# Variants of a minibinder against a phenylalanine-tRNA ligase domain

The target is the tRNA-binding domain of the phenylalanine-tRNA ligase beta subunit from Anaplasma marginale.

Target sequence: GQDPAPFVVARVGAVKPHPSADKLKVCEVFDGADHMQVVCGASNVREGMLSVLARCGAVMPNGGPTIVEAVLRGVKSHGMLCSADELGVQGWRAQDSGILDLPSSDYEVGDSFF

Starting binder: DPLITFLVKFMKILIAVETPADLRELVPYVHEARARVEANRDSLSADAVKLYRRMERRFKRNQKKYGVPDNAQ

Structure prediction before any mutation:
């Protein structure tokens, strides 16, 4: 198949506390084709939300890192759920906090975010 | 791509609209977006077209909700 987009609209499924880090959550994330585990430290992550997944291999903008599979306090993470700041797409009137929370009326799981 | 970045950022603004006055202030920016798309019609990427259609759909939904025509000031 073709290479998937590096930044994709994704649905957050189950969200569970991280077993050894109070401020982290262990999330199931669906990218339109596959479910994967992603560790997220954002206070606003919740089951059912649409956000933006940076896949492993994605190069974050503005001199940011390449996203890789990681082990975060003993739990594997297969990508990153992104904030507006991390993607360089801050709002015009206010800086967003937390990961992007996309309305399902405007976005479809699996679409490229860019 | 400046157009893609603009469309992504502008979507966040359109989603945040809560009043007719807010939407009226955004009408010139919608016209700017339309002009930029038309000026580059033959070179638009598939991603830019999808983003533009998303912006238009949300703006039109907001227009209906708040009663703001395309030529509002």

Every structure and every verdict on binding here comes from computation, not measurement.

## 1. Y to H at position 29

Should we expect Y to H at position 29 to leave binding intact, or change it? The prediction leaves it intact. Neither side chain, on the binder's second helix, keeps a steady contact with the target. The starting binder remains the parent sequence.

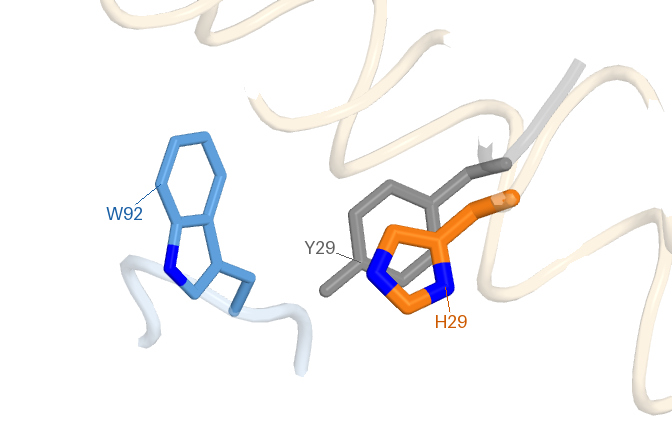
Y to H at position 29 near target W92, with the old side chain gray, the new one orange and the target blue. These views use one predicted model apiece and draw its polar contacts as dashes; only those that persist from model to model count as bonds in the text.

## 2. K to H at position 9, R to N at position 58

Is this pair positive, negative or null for predicted affinity? Negative, most likely. In the parent sequence, K9 rests against target V89 and R58 forms a salt bridge with target D106. The variant cannot be placed reliably. Losing that charge pairing may matter, but either mutation could be responsible.

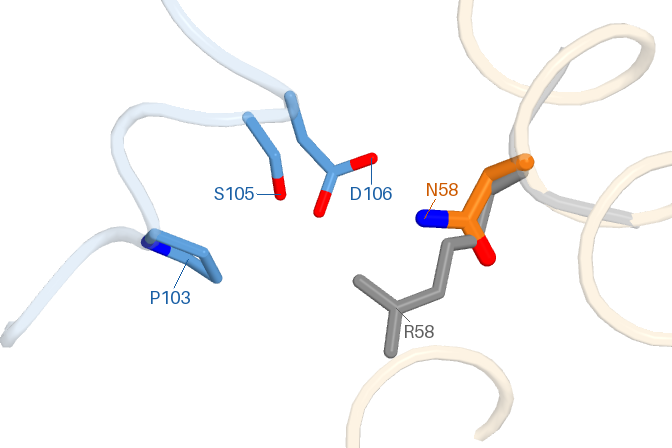
R to N at position 58, overlaid on the parent's pose, with target P103, S105 and D106.

## 3. I to N at position 13

Does I to N at position 13 at least match the parent sequence? Yes, it is predicted to surpass it by far. On the first helix, isoleucine only leans on target W92, whereas asparagine also hydrogen-bonds to its backbone, suggesting that this loop favors a polar partner. Binder D22 and L26 now reach W92 too, and binder K12 meets target L100. This variant becomes the parent sequence.

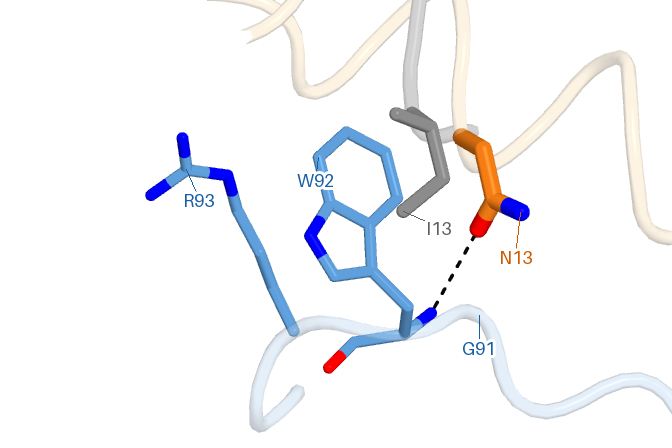
I to N at position 13, with target G91, W92 and R93.

## 4. Y to H at position 29

On the new parent sequence, does Y to H at position 29 make a better, worse or equivalent binder? Equivalent, by prediction. Again neither ring engages the target steadily, and tyrosine stays.

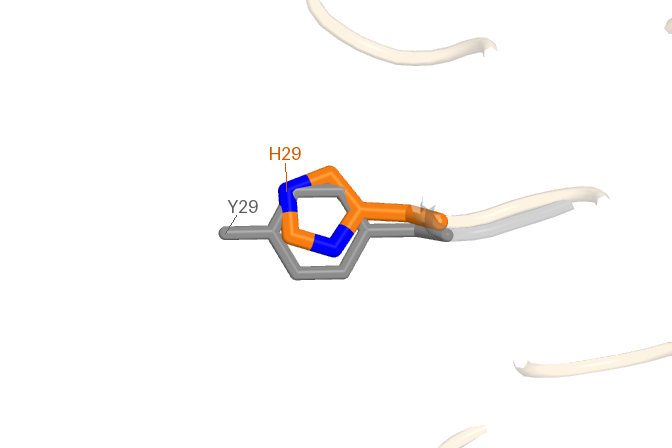
Y to H at position 29, with no target residue close enough to draw.

## 5. L to N at position 51

Is L to N at position 51 a help, a hindrance or neither? A help to predicted binding. On the third helix, leucine lies against target F114, while asparagine only grazes target F113 and F114, which hardly explains the gain. The benefit may lie elsewhere: binder F10, K12 and N13 pick up target W92, A84 and G91 respectively, though other contacts lapse. We carry the mutation forward.

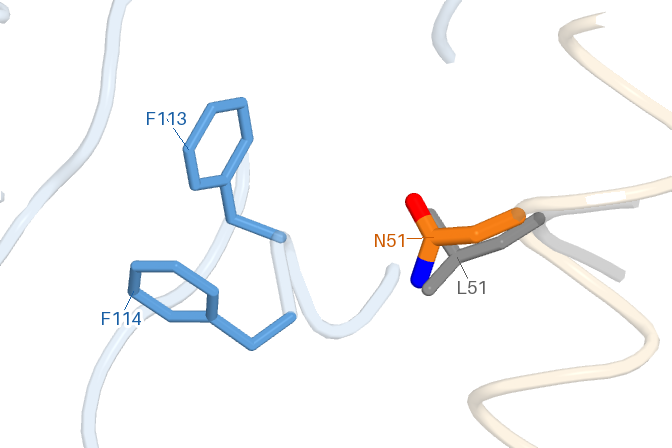
L to N at position 51, with target F113 and F114.

## 6. N to S at position 13

Is N to S at position 13 worth making for tighter binding? Likely so, since predicted binding improves. Serine keeps the hydrogen bond to the target's W92 backbone while shedding asparagine's packing against G91 and W92, so the bond seems to matter more than bulk. Binder K50 also gains a hydrogen bond to the target's S112 backbone. Serine joins the parent sequence.

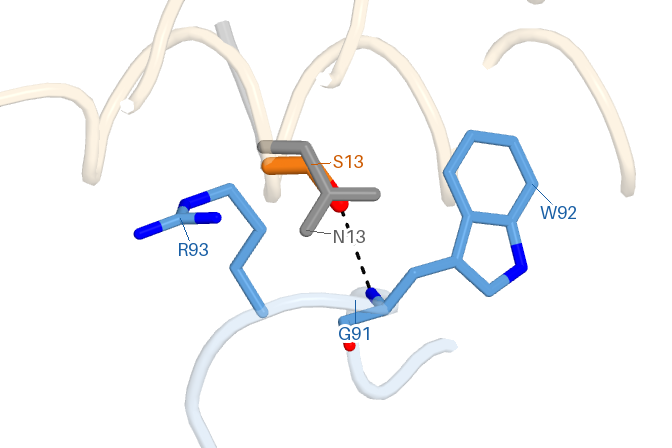
N to S at position 13, with target G91, W92 and R93.

## 7. V to I at position 8

Will V to I at position 8 change binding or leave it intact? It is expected to leave it intact. Both first-helix side chains nestle against target V89 and F113. The larger isoleucine also reaches target F114, to no evident benefit, so valine stays.

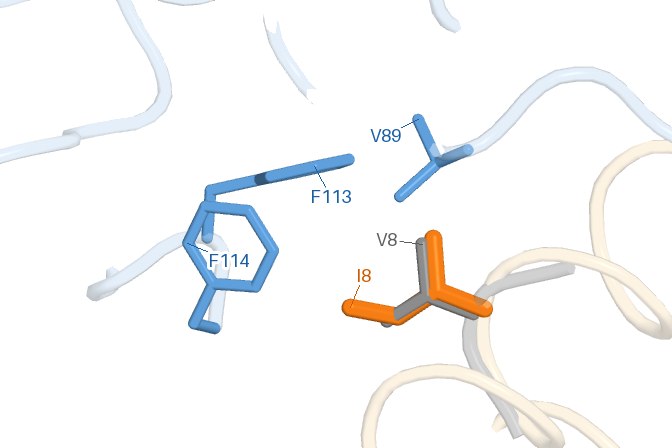
V to I at position 8, with target V89, F113 and F114.

## 8. N to R at position 51

How would you rate N to R at position 51: positive, negative or null? Strongly negative for predicted affinity. Asparagine just brushes target F113 and F114, and with arginine no dependable pose emerges. A long, charged side chain plausibly fits poorly beside those aromatic rings.

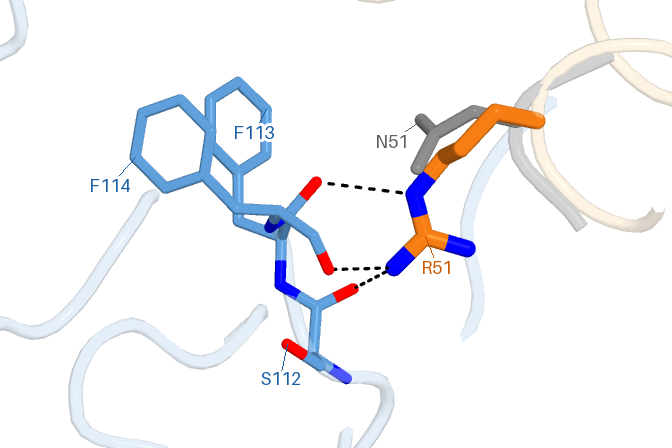
N to R at position 51, with target S112, F113 and F114.

## 9. M to S at position 11, R to W at position 54

Does this pair clear the bar set by the parent sequence? No, it is predicted to fall far short. Binder M11 and R54 both sit against target D106 and Y107, and R54 hydrogen-bonds to the D106 backbone. Serine offers less packing surface, and tryptophan lacks arginine's flexible reach. With the variant's placement uncertain and the mutations made together, we cannot apportion blame.

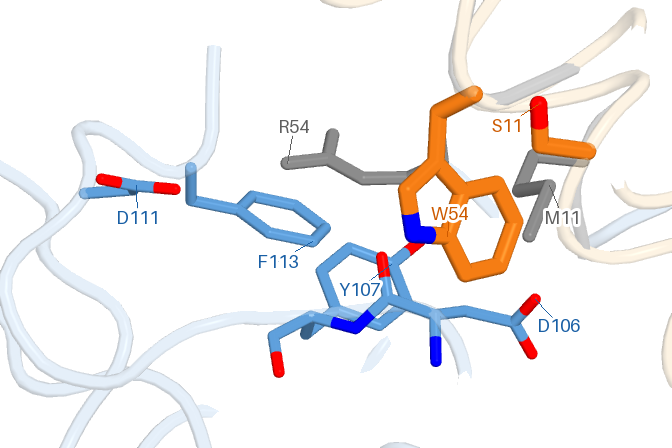
M to S at position 11 and R to W at position 54, overlaid on the parent's pose, with target D106, Y107, D111 and F113.

## 10. D to Y at position 22, L to F at position 26

Do these mutations give a better, worse or equivalent binder? A far worse one, by prediction. On the binder's second helix, D22 and L26 both touch target R93, and D22 forms a salt bridge with it. The variant finds no convincing pose, perhaps through lost charge, aromatic crowding or both.

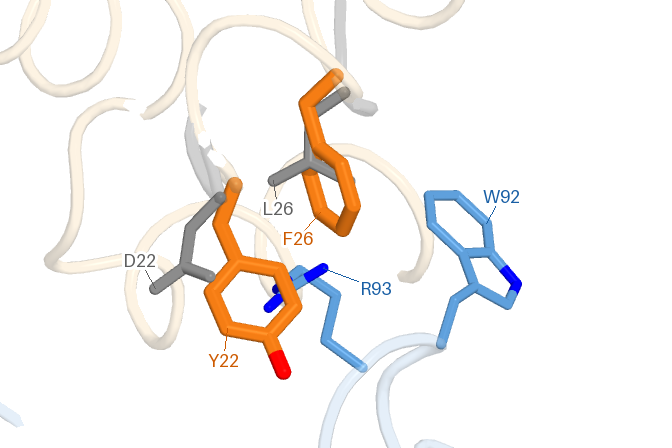
D to Y at position 22 and L to F at position 26, overlaid on the parent's pose, with target W92 and R93.

## 11. S to L at position 13, D to P at position 22

What is your verdict on this pair: help, hindrance or neither? A severe hindrance to modelled binding, leaving no trustworthy pose. Leucine's side chain cannot replace serine's hydrogen bond to target W92. Proline cannot form a salt bridge with target R93 and may disturb the second helix. Either could explain the loss.

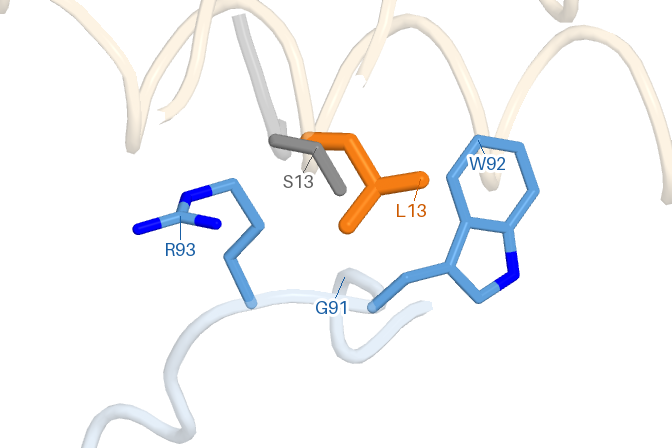
S to L at position 13, overlaid on the parent's pose, with target G91, W92 and R93.

## 12. L to M at position 26

Is L to M at position 26 worth synthesizing for tighter binding? Probably not, as predicted binding looks unchanged. Methionine, similarly hydrophobic, lies against target R93 as leucine does. The parent sequence keeps leucine.

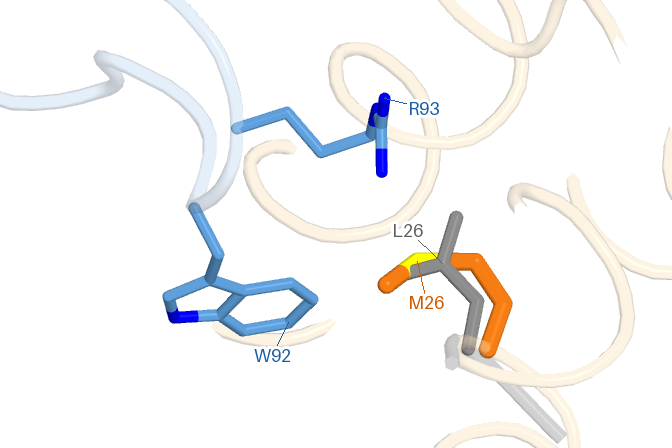
L to M at position 26, with target W92 and R93.

## 13. S to Q at position 13

Should S to Q at position 13 preserve binding or alter it? The prediction is a change for the worse. Glutamine touches target W92, but its hydrogen bond goes to the backbone of R93 instead. Binder M11 loses target Y107, and binder K12 loses target A84 and L100. The longer side chain may nudge the first helix away, so polarity alone seems insufficient.

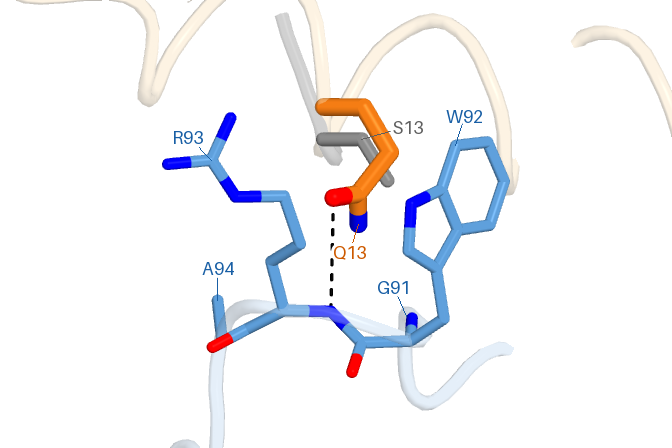
S to Q at position 13, with target G91, W92, R93 and A94.

## 14. K to T at position 50

Is K to T at position 50 positive, negative or null for computed affinity? Most likely negative. Lysine reaches from the third helix to hydrogen-bond with the target's S112 backbone, while threonine, presumably too short, makes no lasting contact. Binder R54 also leaves target D106 for the backbone of S112 and F113, apparently without making up the loss.

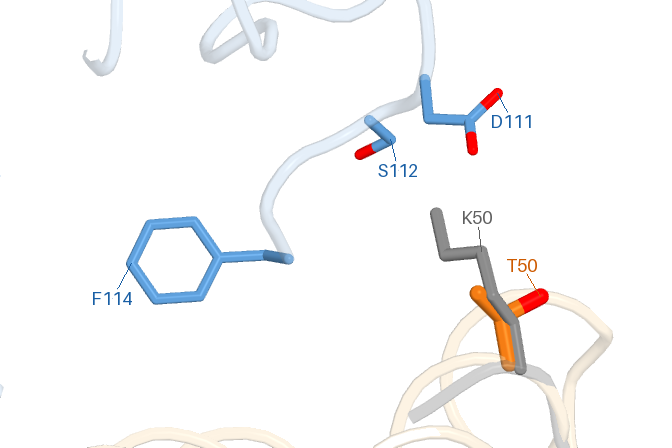
K to T at position 50, with target D111, S112 and F114.

## 15. Y to M at position 29

Is Y to M at position 29 at least as good as the parent sequence? No, its predicted binding falls far short. Binder Y29 now touches target W92, but so does methionine. Binder K50 loses its bond to target S112, yet the contacts do not explain so large a drop. An aromatic ring may matter, since histidine is tolerated, although only tested in earlier parent sequences.

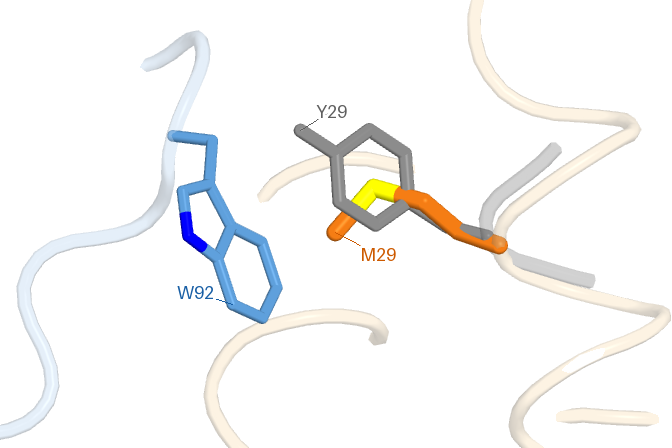
Y to M at position 29, with target W92.

## 16. F to V at position 10, K to L at position 12

Is this first-helix variant a better, worse or equivalent binder? Better, by prediction. Valine keeps phenylalanine's contact with target W92. Leucine retains target V89 and L100, giving up lysine's contacts with target A84 and Q90 and its salt bridge to D96. A hydrophobic side chain may suit V89 and L100 better, and binder S13 gains a hydrogen bond to the target's R93 backbone. Neither mutation can be credited alone, and both are kept.

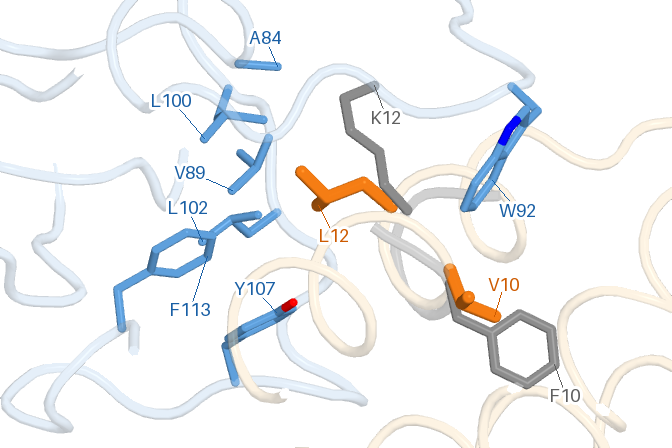
F to V at position 10 and K to L at position 12, with target A84, V89, W92, L100, L102, Y107 and F113.

## What does this target want from a binder?

The best design carries V10, L12, S13 and N51, and is predicted to bind far better than the start: DPLITFLVKVMLSLIAVETPADLRELVPYVHEARARVEANRDSLSADAVKNYRRMERRFKRNQKKYGVPDNAQ

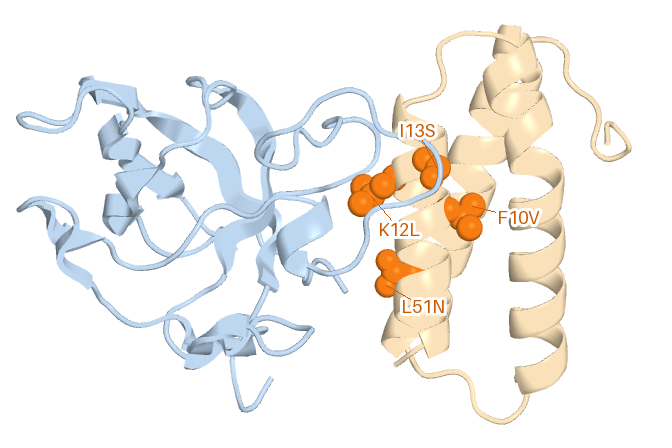
The final complex, with the target pale blue, the binder pale orange and side chains that differ from the start as orange spheres.

The predictions favor a largely hydrophobic first helix laid along the target's loops. Binder I4 meets target F114, V8 meets V89 and F113, M11 meets D106 and Y107, L12 meets V89 and L100, and I15 meets P103. Binder F6, K9, V10 and Y29 gather around target W92. At binder position 13, a small hydrogen-bonding side chain fares best, with serine engaging the target's W92 and R93 backbone.

The favored design also matches charges. Binder E18 and D22 pair with target R93, and binder R58 and R61 with target D106. The long, basic K50 and R54 of the binder reach the target's backbone.

The predictions argue against isoleucine or glutamine at binder position 13, methionine at 29, threonine at 50 and arginine at 51, where small, neutral asparagine does best. They also counsel caution in replacing binder K9, M11, D22, R54 or R58, although that evidence comes only from paired mutations.